# Changing a minibinder against a Thermotoga DUF234 protein

The target is a DUF234 domain-containing protein from Thermotoga.

Target sequence: MYVCKHCGSAMNKDVEIDIVGIKGNTLYVGECKWSNKKIDVRVLDRLRSKVPYLLKDLQVDNLSVVYYLFSRSGFDGLKETEEVKLVELKDLFR

Starting binder sequence: QSLAEFLRRAMLNTLARDLLRSYGPGAFDEAYELIIDAYFEKTGIRVSKSEVEAAVDERLRKLGKTKEEMGLAKVMLAIIEYLN

Modelled complex:
């Protein structure tokens, strides 16, 4: 099951995640930044902070979470791990 | 569809939305320039915008579709597929 975009449903909170998908036991969440600024750990931390609200909204638990960050202008101080994936537009080419 | 295909389409949908908000009808021209620049960054090869436009327009004609009917995200995907 895949979900393109999600707004959180808490009455006093507005949680928006650009990309949401579930496959098997893994939740994929993504954030796109189209600005000339490089993505840093603050963007990742903000995306991480949204996941508890997303899980409550979906009424699921016990998922592994993988974070995708999509940048126009690159990354500053971030490295890929098994749980954090860093993608630029040029990565769509062979 | 595979996970990789889903993520690619989702990312392009998000980018297309942002381009349309920023440029309106001009978003198509901006998309060509952006993708051609990304291709140059990856490969060192500078392709002409007019060459890529002609190739994509030919593909749309064979499908019987205008770029407006396809939408920006699918046009962007067609650009990437041509360059790959």
């Amino acid at each position: 099951m895949y979900v393109c975009k999600h707004c959180g449903s808490a009455m006093n909170k507005d949680v928006e995640i650009d990309i949401v998908g579930i496959k098997g036991n893994t939740l994929y969440v993504g954030e796109c930044k189209w600005s000339n600024k490089k993505i840093d750990v603050r963007v990742l931390d903000r995306l991480r902070s949204k996941v508890p609200y997303l899980l409550k909204d979906l009424q699921v638990d016990n998922l592994s979470v993988v974070y995708y960050l999509f940048s126009r202008s690159g990354f500053d101080g971030l490295k890929e791990t098994e749980e954090v994936k860093l993608v630029e537009l040029k990565d769509l080419f062979r | 569809q595979s996970l990789a295909e889903f993520l690619r389409r989702a990312m392009l949908n998000t980018l297309a939305r942002d381009l349309l908000r920023s440029y309106g009808p001009g978003a198509f021209d901006e998309a060509y320039e952006l993708i051609i620049d990304a291709y140059f960054e990856k490969t060192g090869i500078r392709v002409s915008k007019s060459e890529v436009e002609a190739a994509v327009d030919e593909r749309l004609r064979k499908l019987g579709k205008t770029k407006e009917e396809m939408g920006l995200a699918k046009v962007m995907l067609a650009i990437i597929e041509y360059l790959n």

All structures and binding outcomes here are computed predictions, with no measurements behind them.

## E41D

Would E41D likely weaken the binder's hold on the target?

Prediction: Unlikely; the hold probably stays the same.

E41, on the binder's second helix, sits near the similarly charged target E88. The shorter aspartate forms a salt bridge with target K90 but remains close to E88, so attraction and repulsion may offset each other. The starting design remains the parent sequence.

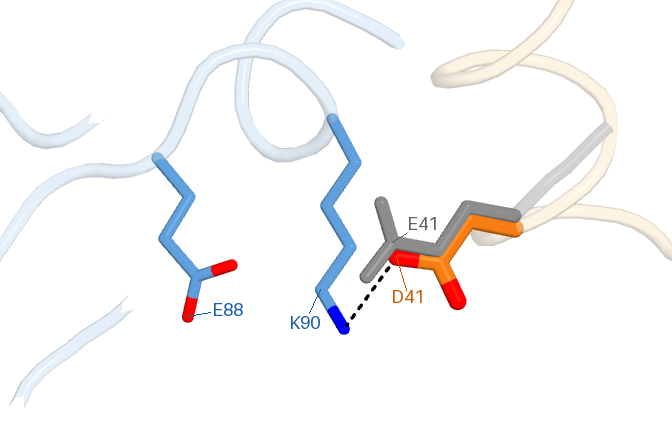
E41D beside target E88 and K90, with the old side chain gray, the new one orange and target residues blue. In every panel, a dashed line is a polar contact in that particular model; the discussion ignores those that don't recur across predictions.

## I80M

How is binding affected by I80M?

Prediction: It isn't, really.

On the binder's fourth helix, methionine rests against target L92 and F93 just as isoleucine does. Both are hydrophobic and similar in size, which probably makes them interchangeable here. The parent sequence keeps I80.

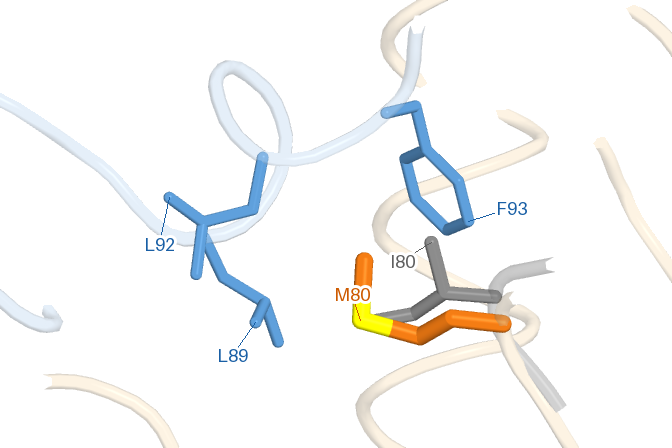
I80M with target L89, L92 and F93.

## F6W/K42Q/N84W

What happens to predicted affinity with F6W/K42Q/N84W?

Prediction: It falls.

On the binder's first helix, the larger W6 keeps target I19 and G21 but trades Y2 for M1 and V3. Q42 moves from target F93 to K90, and the terminal W84 loses asparagine's hydrogen bonds to the target backbone at L92 and R94. Any of these could contribute, and the mutant is dropped.

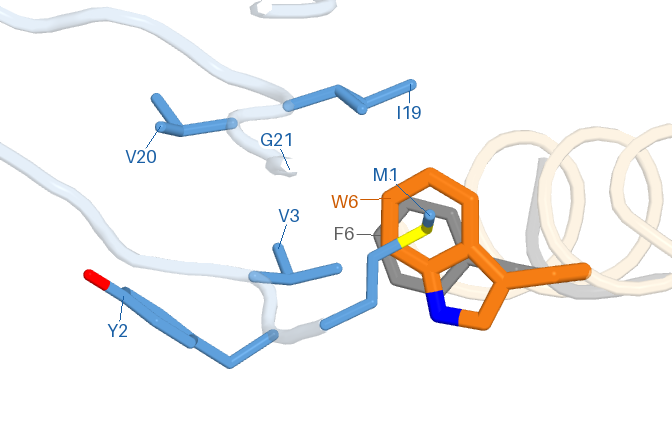
F6W among target M1, Y2, V3, I19 and G21.

## E41L

Is E41L likely to loosen the binder's grip?

Prediction: No; the grip is probably unchanged.

Leucine removes the negative charge near target E88 and only grazes target K90. Since relieving that repulsion brings no gain, it probably costs little to begin with. E41 stays.

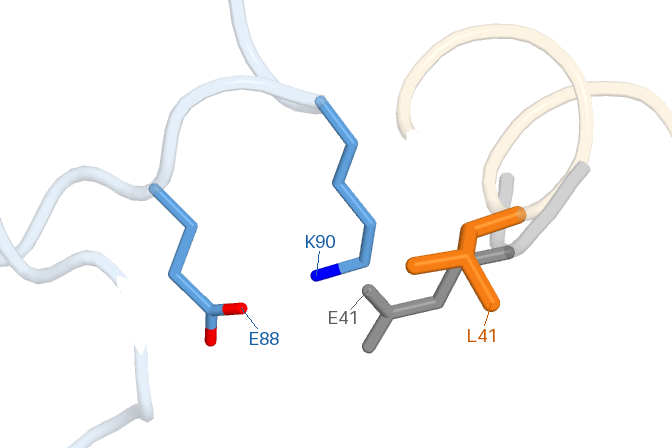
E41L near target E88 and K90.

## M11A/D18E/I35L

How does binding respond to M11A/D18E/I35L?

Prediction: Positively.

The small A11 keeps methionine's contact with target F70 but gives up L92, while E18 largely withdraws from target W34. L35 reaches target L89 as well as F93. Elsewhere, binder E30 gains a salt bridge with target R72. A better hydrophobic fit at position 35 is plausible, but no change can take the credit alone. This mutant becomes the parent sequence.

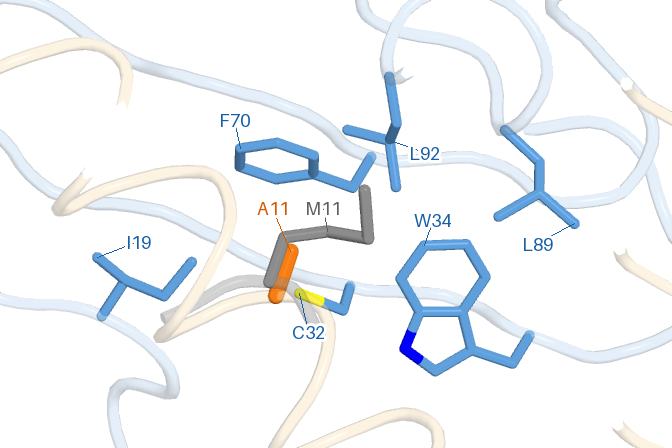
M11A with target I19, W34, F70 and L92.

## S2A/L15I/A38L

Where does predicted affinity go with S2A/L15I/A38L?

Prediction: It drops sharply.

A2 only brushes target M1. Position 15 leaves target W34 for C32 and L89, and the bulkier L38 adds target R72 and F93 to its neighbors. Meanwhile, binder T14 loses its hydrogen bond to target W34, and binder E30 its salt bridge. The new shapes may disturb how both helices sit, and none of the changes is kept.

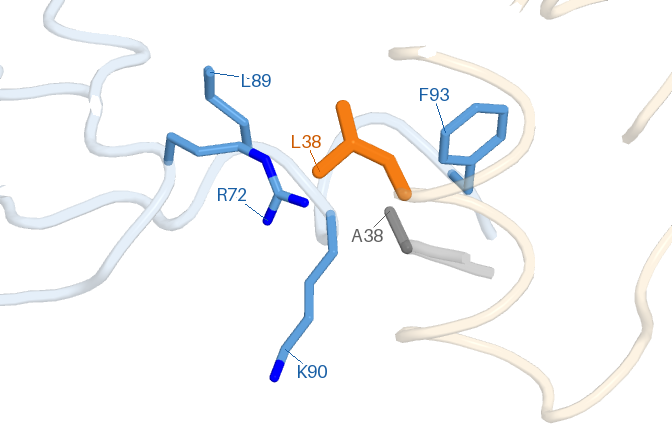
A38L with target R72, L89, K90 and F93.

## F6Y/L7Q/L15F

Would F6Y/L7Q/L15F likely compromise the binder's hold?

Prediction: Yes, and probably severely.

Y6 leaves the target strands around Y2 and I19, where phenylalanine lies. Q7 replaces a nonpolar contact with target Y68 by a hydrogen bond. F15 extends beyond target W34 toward F70, V87 and L92, and the whole binder shifts. Accommodating that ring may pull the first helix out of place, though the changes cannot be separated. The parent sequence stands.

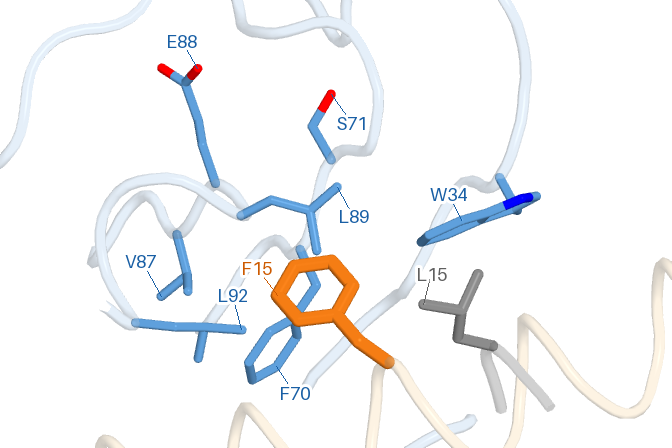
L15F among target W34, F70, V87, L89 and L92.

## I80D

What does I80D do to binding?

Prediction: It weakens it.

Aspartate keeps target F93 and hydrogen bonds to the backbone of R94, but loses L92. Binder L34, L35 and A38 also lose touch with target L89. Given that methionine is tolerated, the likely problem is the cost of placing a charge against a hydrophobic patch. I80 is retained.

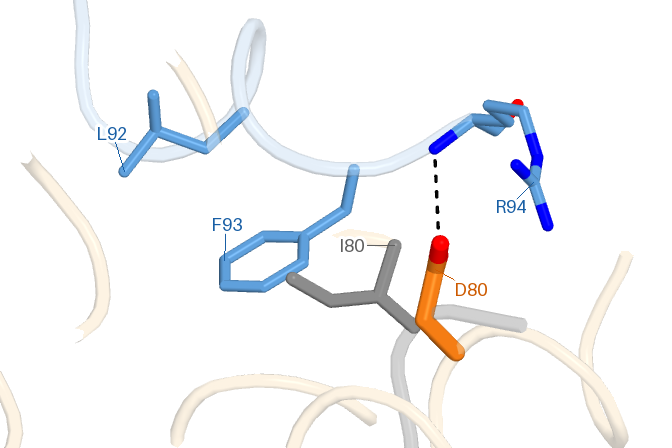
I80D beside target L92, F93 and R94.

## R8M

How does predicted affinity change with R8M?

Prediction: It rises.

In the parent sequence, this first-helix arginine hardly reaches target L92. Methionine settles against it, and binder N84 regains its hydrogen bond to that residue's backbone. A flexible, uncharged side chain plausibly suits the leucine surface better. R8M is carried forward into the parent sequence.

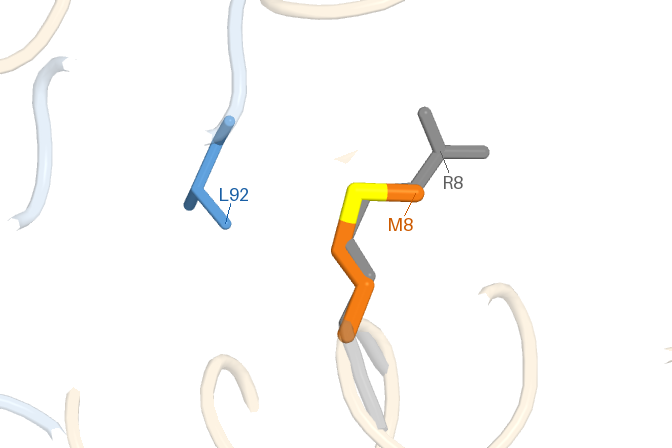
R8M next to target L92.

## Y39H

Is Y39H likely to cost the binder some of its hold?

Prediction: Unlikely; the hold should be much the same.

Histidine meets target F93 from the second helix, as tyrosine does, suggesting that a smaller ring can do this job. The parent sequence keeps Y39.

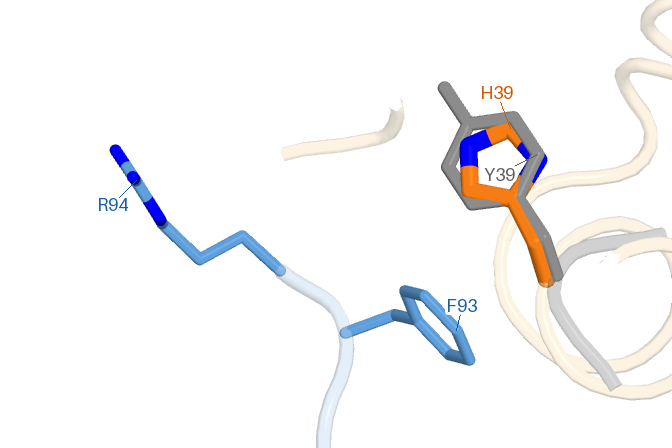
Y39H with target F93 and R94.

## Q1L/E18D/L34F

How is binding affected by Q1L/E18D/L34F?

Prediction: Hardly at all.

Positions 1 and 18 still only skim target Y2 and W34, respectively. F34 keeps leucine's contact with target L89 and adds R72, while binder E41 switches its salt bridge from target K90 to R72. These look like even trades, and the mutant is set aside.

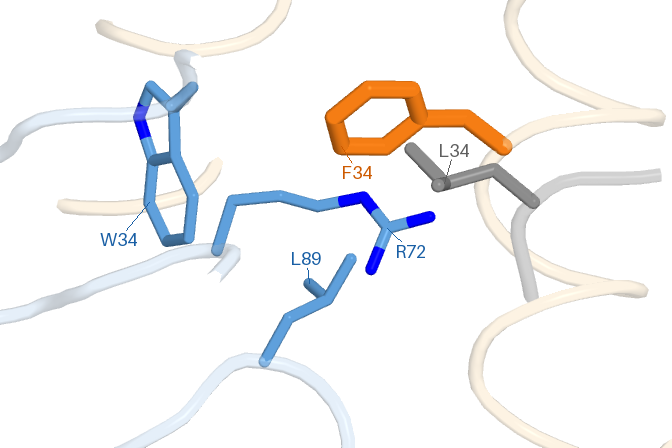
L34F near target W34, R72 and L89.

## L20E

What is the effect of L20E on predicted affinity?

Prediction: It holds steady.

Neither leucine nor glutamate makes lasting contact with the target from this first-helix position, which probably explains why a new charge is tolerated. The change is not adopted.

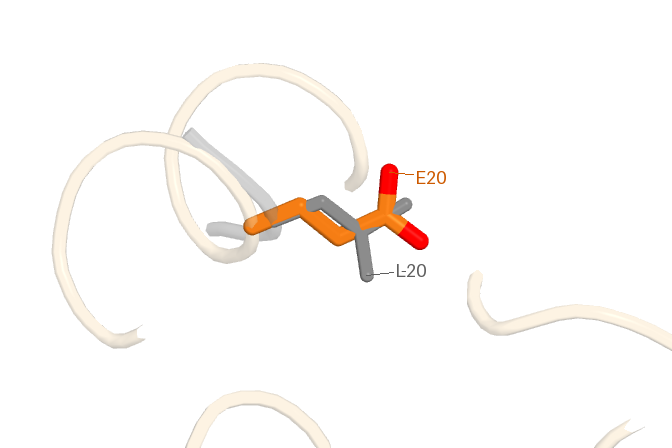
L20E, with no target residue close enough to draw.

## A11M

Would A11M likely weaken the binder's grip?

Prediction: No; it probably grips about as well.

Restoring methionine adds target C32, W34 and L92 to alanine's contact with F70, yet brings no benefit. This hints that shrinking position 11 does not by itself explain the gain from M11A/D18E/I35L, although the binder now also carries M8. A11 stays.

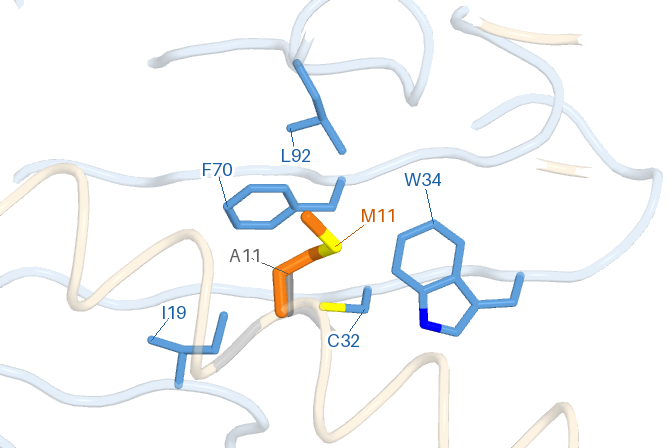
A11M among target C32, W34, F70 and L92.

## L7D/Y23P/L35I

How does binding fare with L7D/Y23P/L35I?

Prediction: Much worse.

D7 loses leucine's contact with target Y68 and scarcely reaches F70. P23 has no stable target contact, but proline can disrupt a helix. I35 still meets target F93. A charge beside aromatic rings and a distorted first helix are both reasonable suspects. The parent sequence is unchanged.

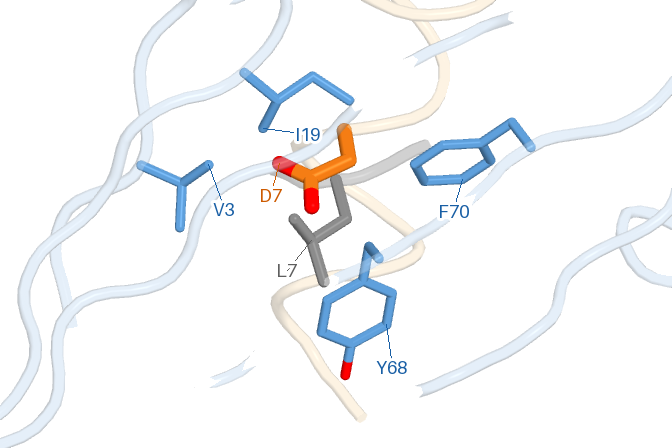
L7D with target V3, I19, Y68 and F70.

## L3S/L7V/N84S

What happens to predicted affinity with L3S/L7V/N84S?

Prediction: It stays level.

S3 remains against target Y28 and adds a hydrogen bond to it. V7, still aliphatic, keeps target Y68 and also touches I19, Y28 and F70. S84 preserves the hydrogen bond to the target backbone at R94 but loses the one at L92. The smaller residues seem to be adequate substitutes together, but are not carried forward.

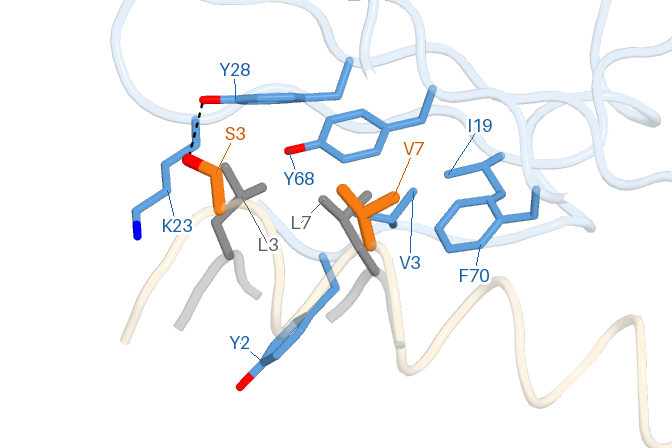
L7V and L3S with target I19, Y28, Y68 and F70.

## F6Y/L15R/Y39F

Is F6Y/L15R/Y39F likely to compromise the hold on the target?

Prediction: Yes, probably by a wide margin.

Y6 hydrogen bonds to the backbone of target Y2 but abandons I19 and G21. R15 stays on target W34 while bringing a positive charge close to R72, and binder T14 loses its hydrogen bond to that tryptophan. F39 keeps target F93, so the added polarity at positions 6 and 15 seems the likelier cause. The mutant is discarded.

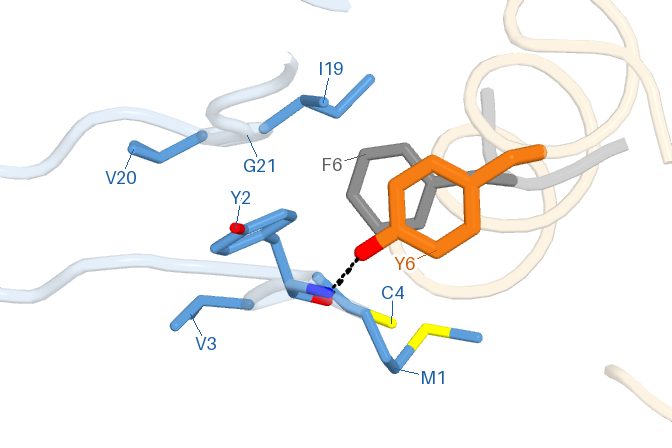
F6Y near target M1, Y2, I19 and G21.

## K42Q

How does K42Q affect binding?

Prediction: It makes no real difference.

Glutamine lies against target K90 and F93 just as lysine does, so this second-helix charge appears dispensable. That points toward the tryptophans in the earlier F6W/K42Q/N84W loss, though the parent sequence differs. K42 remains.

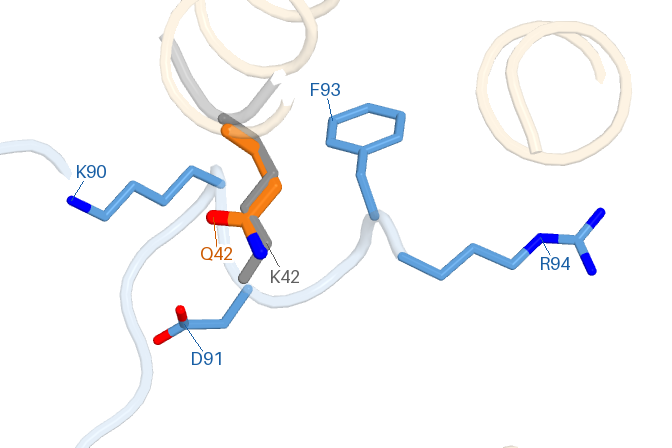
K42Q with target K90, D91, F93 and R94.

## L7Y

How does predicted affinity respond to L7Y?

Prediction: It falls steeply.

Tyrosine keeps target Y68 and adds I19 and Y28, while binder F6 loses target I19 and G21. The larger ring may crowd its neighbor. However, F6 loses the same contacts in L3S/L7V/N84S without penalty, so contacts alone do not explain the drop. L7 stays.

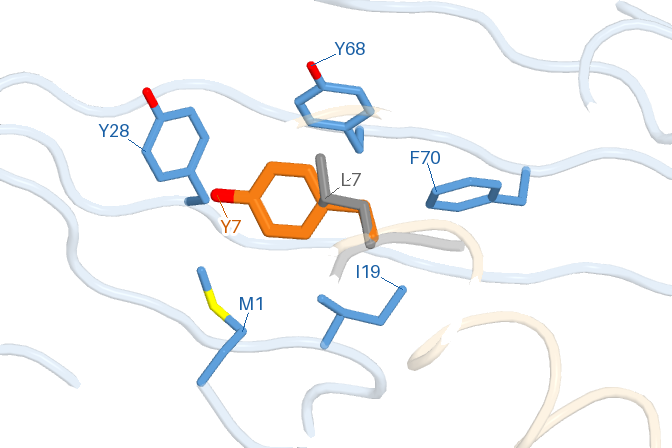
L7Y among target I19, Y28, Y68 and F70.

## The best design: R8M/M11A/D18E/I35L

Final binder sequence: QSLAEFLMRAALNTLARELLRSYGPGAFDEAYELLIDAYFEKTGIRVSKSEVEAAVDERLRKLGKTKEEMGLAKVMLAIIEYLN

This design combines M11A/D18E/I35L with R8M. It is predicted to bind far better than the starting design, and its interface is modelled with confidence.

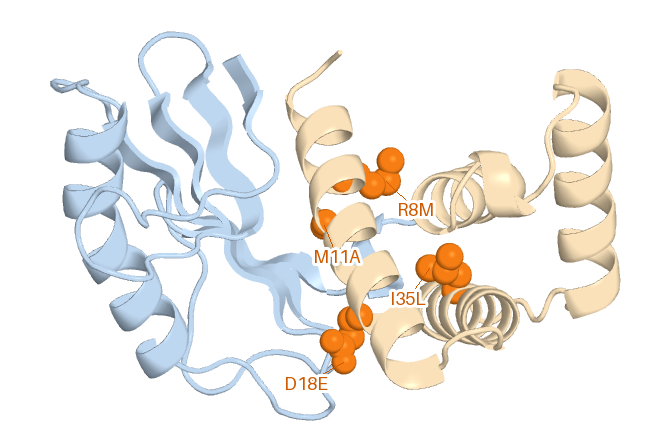
The final complex, with the target pale blue, the binder pale orange and side chains that differ from the start as orange spheres.

## What this target wants from a binder

The predictions favor a largely hydrophobic first helix with closely fitted side chains. Binder F6 covers target Y2, I19 and G21, binder L7 meets target Y68, and binder T14 and L15 engage target W34 through a hydrogen bond and nonpolar contact. Position 7 appears to need a modest aliphatic residue, leucine or perhaps valine. Phenylalanine at 6 and leucine at 15 are the safest choices, since every mutant replacing them fares worse, although always with other changes present.

They also favor nonpolar cover for target L89, L92 and F93, supplied by binder M8, L34, L35, A38, Y39, I80 and L83. Methionine in place of arginine at 8 is the only gain traced to a single change. Position 80 accepts isoleucine or methionine, and position 39 tyrosine or histidine. Binder positions 11, 20, 41 and 42 tolerate the alternatives tried.

The predictions argue most directly against aspartate at 80 and tyrosine at 7. Combined changes also cast doubt on polar residues at 7, arginine at 15, proline at 23 and extra bulk at 38. Added hydrogen bonds and salt bridges are no guarantee of better predicted binding, so preserving the hydrophobic fit comes first.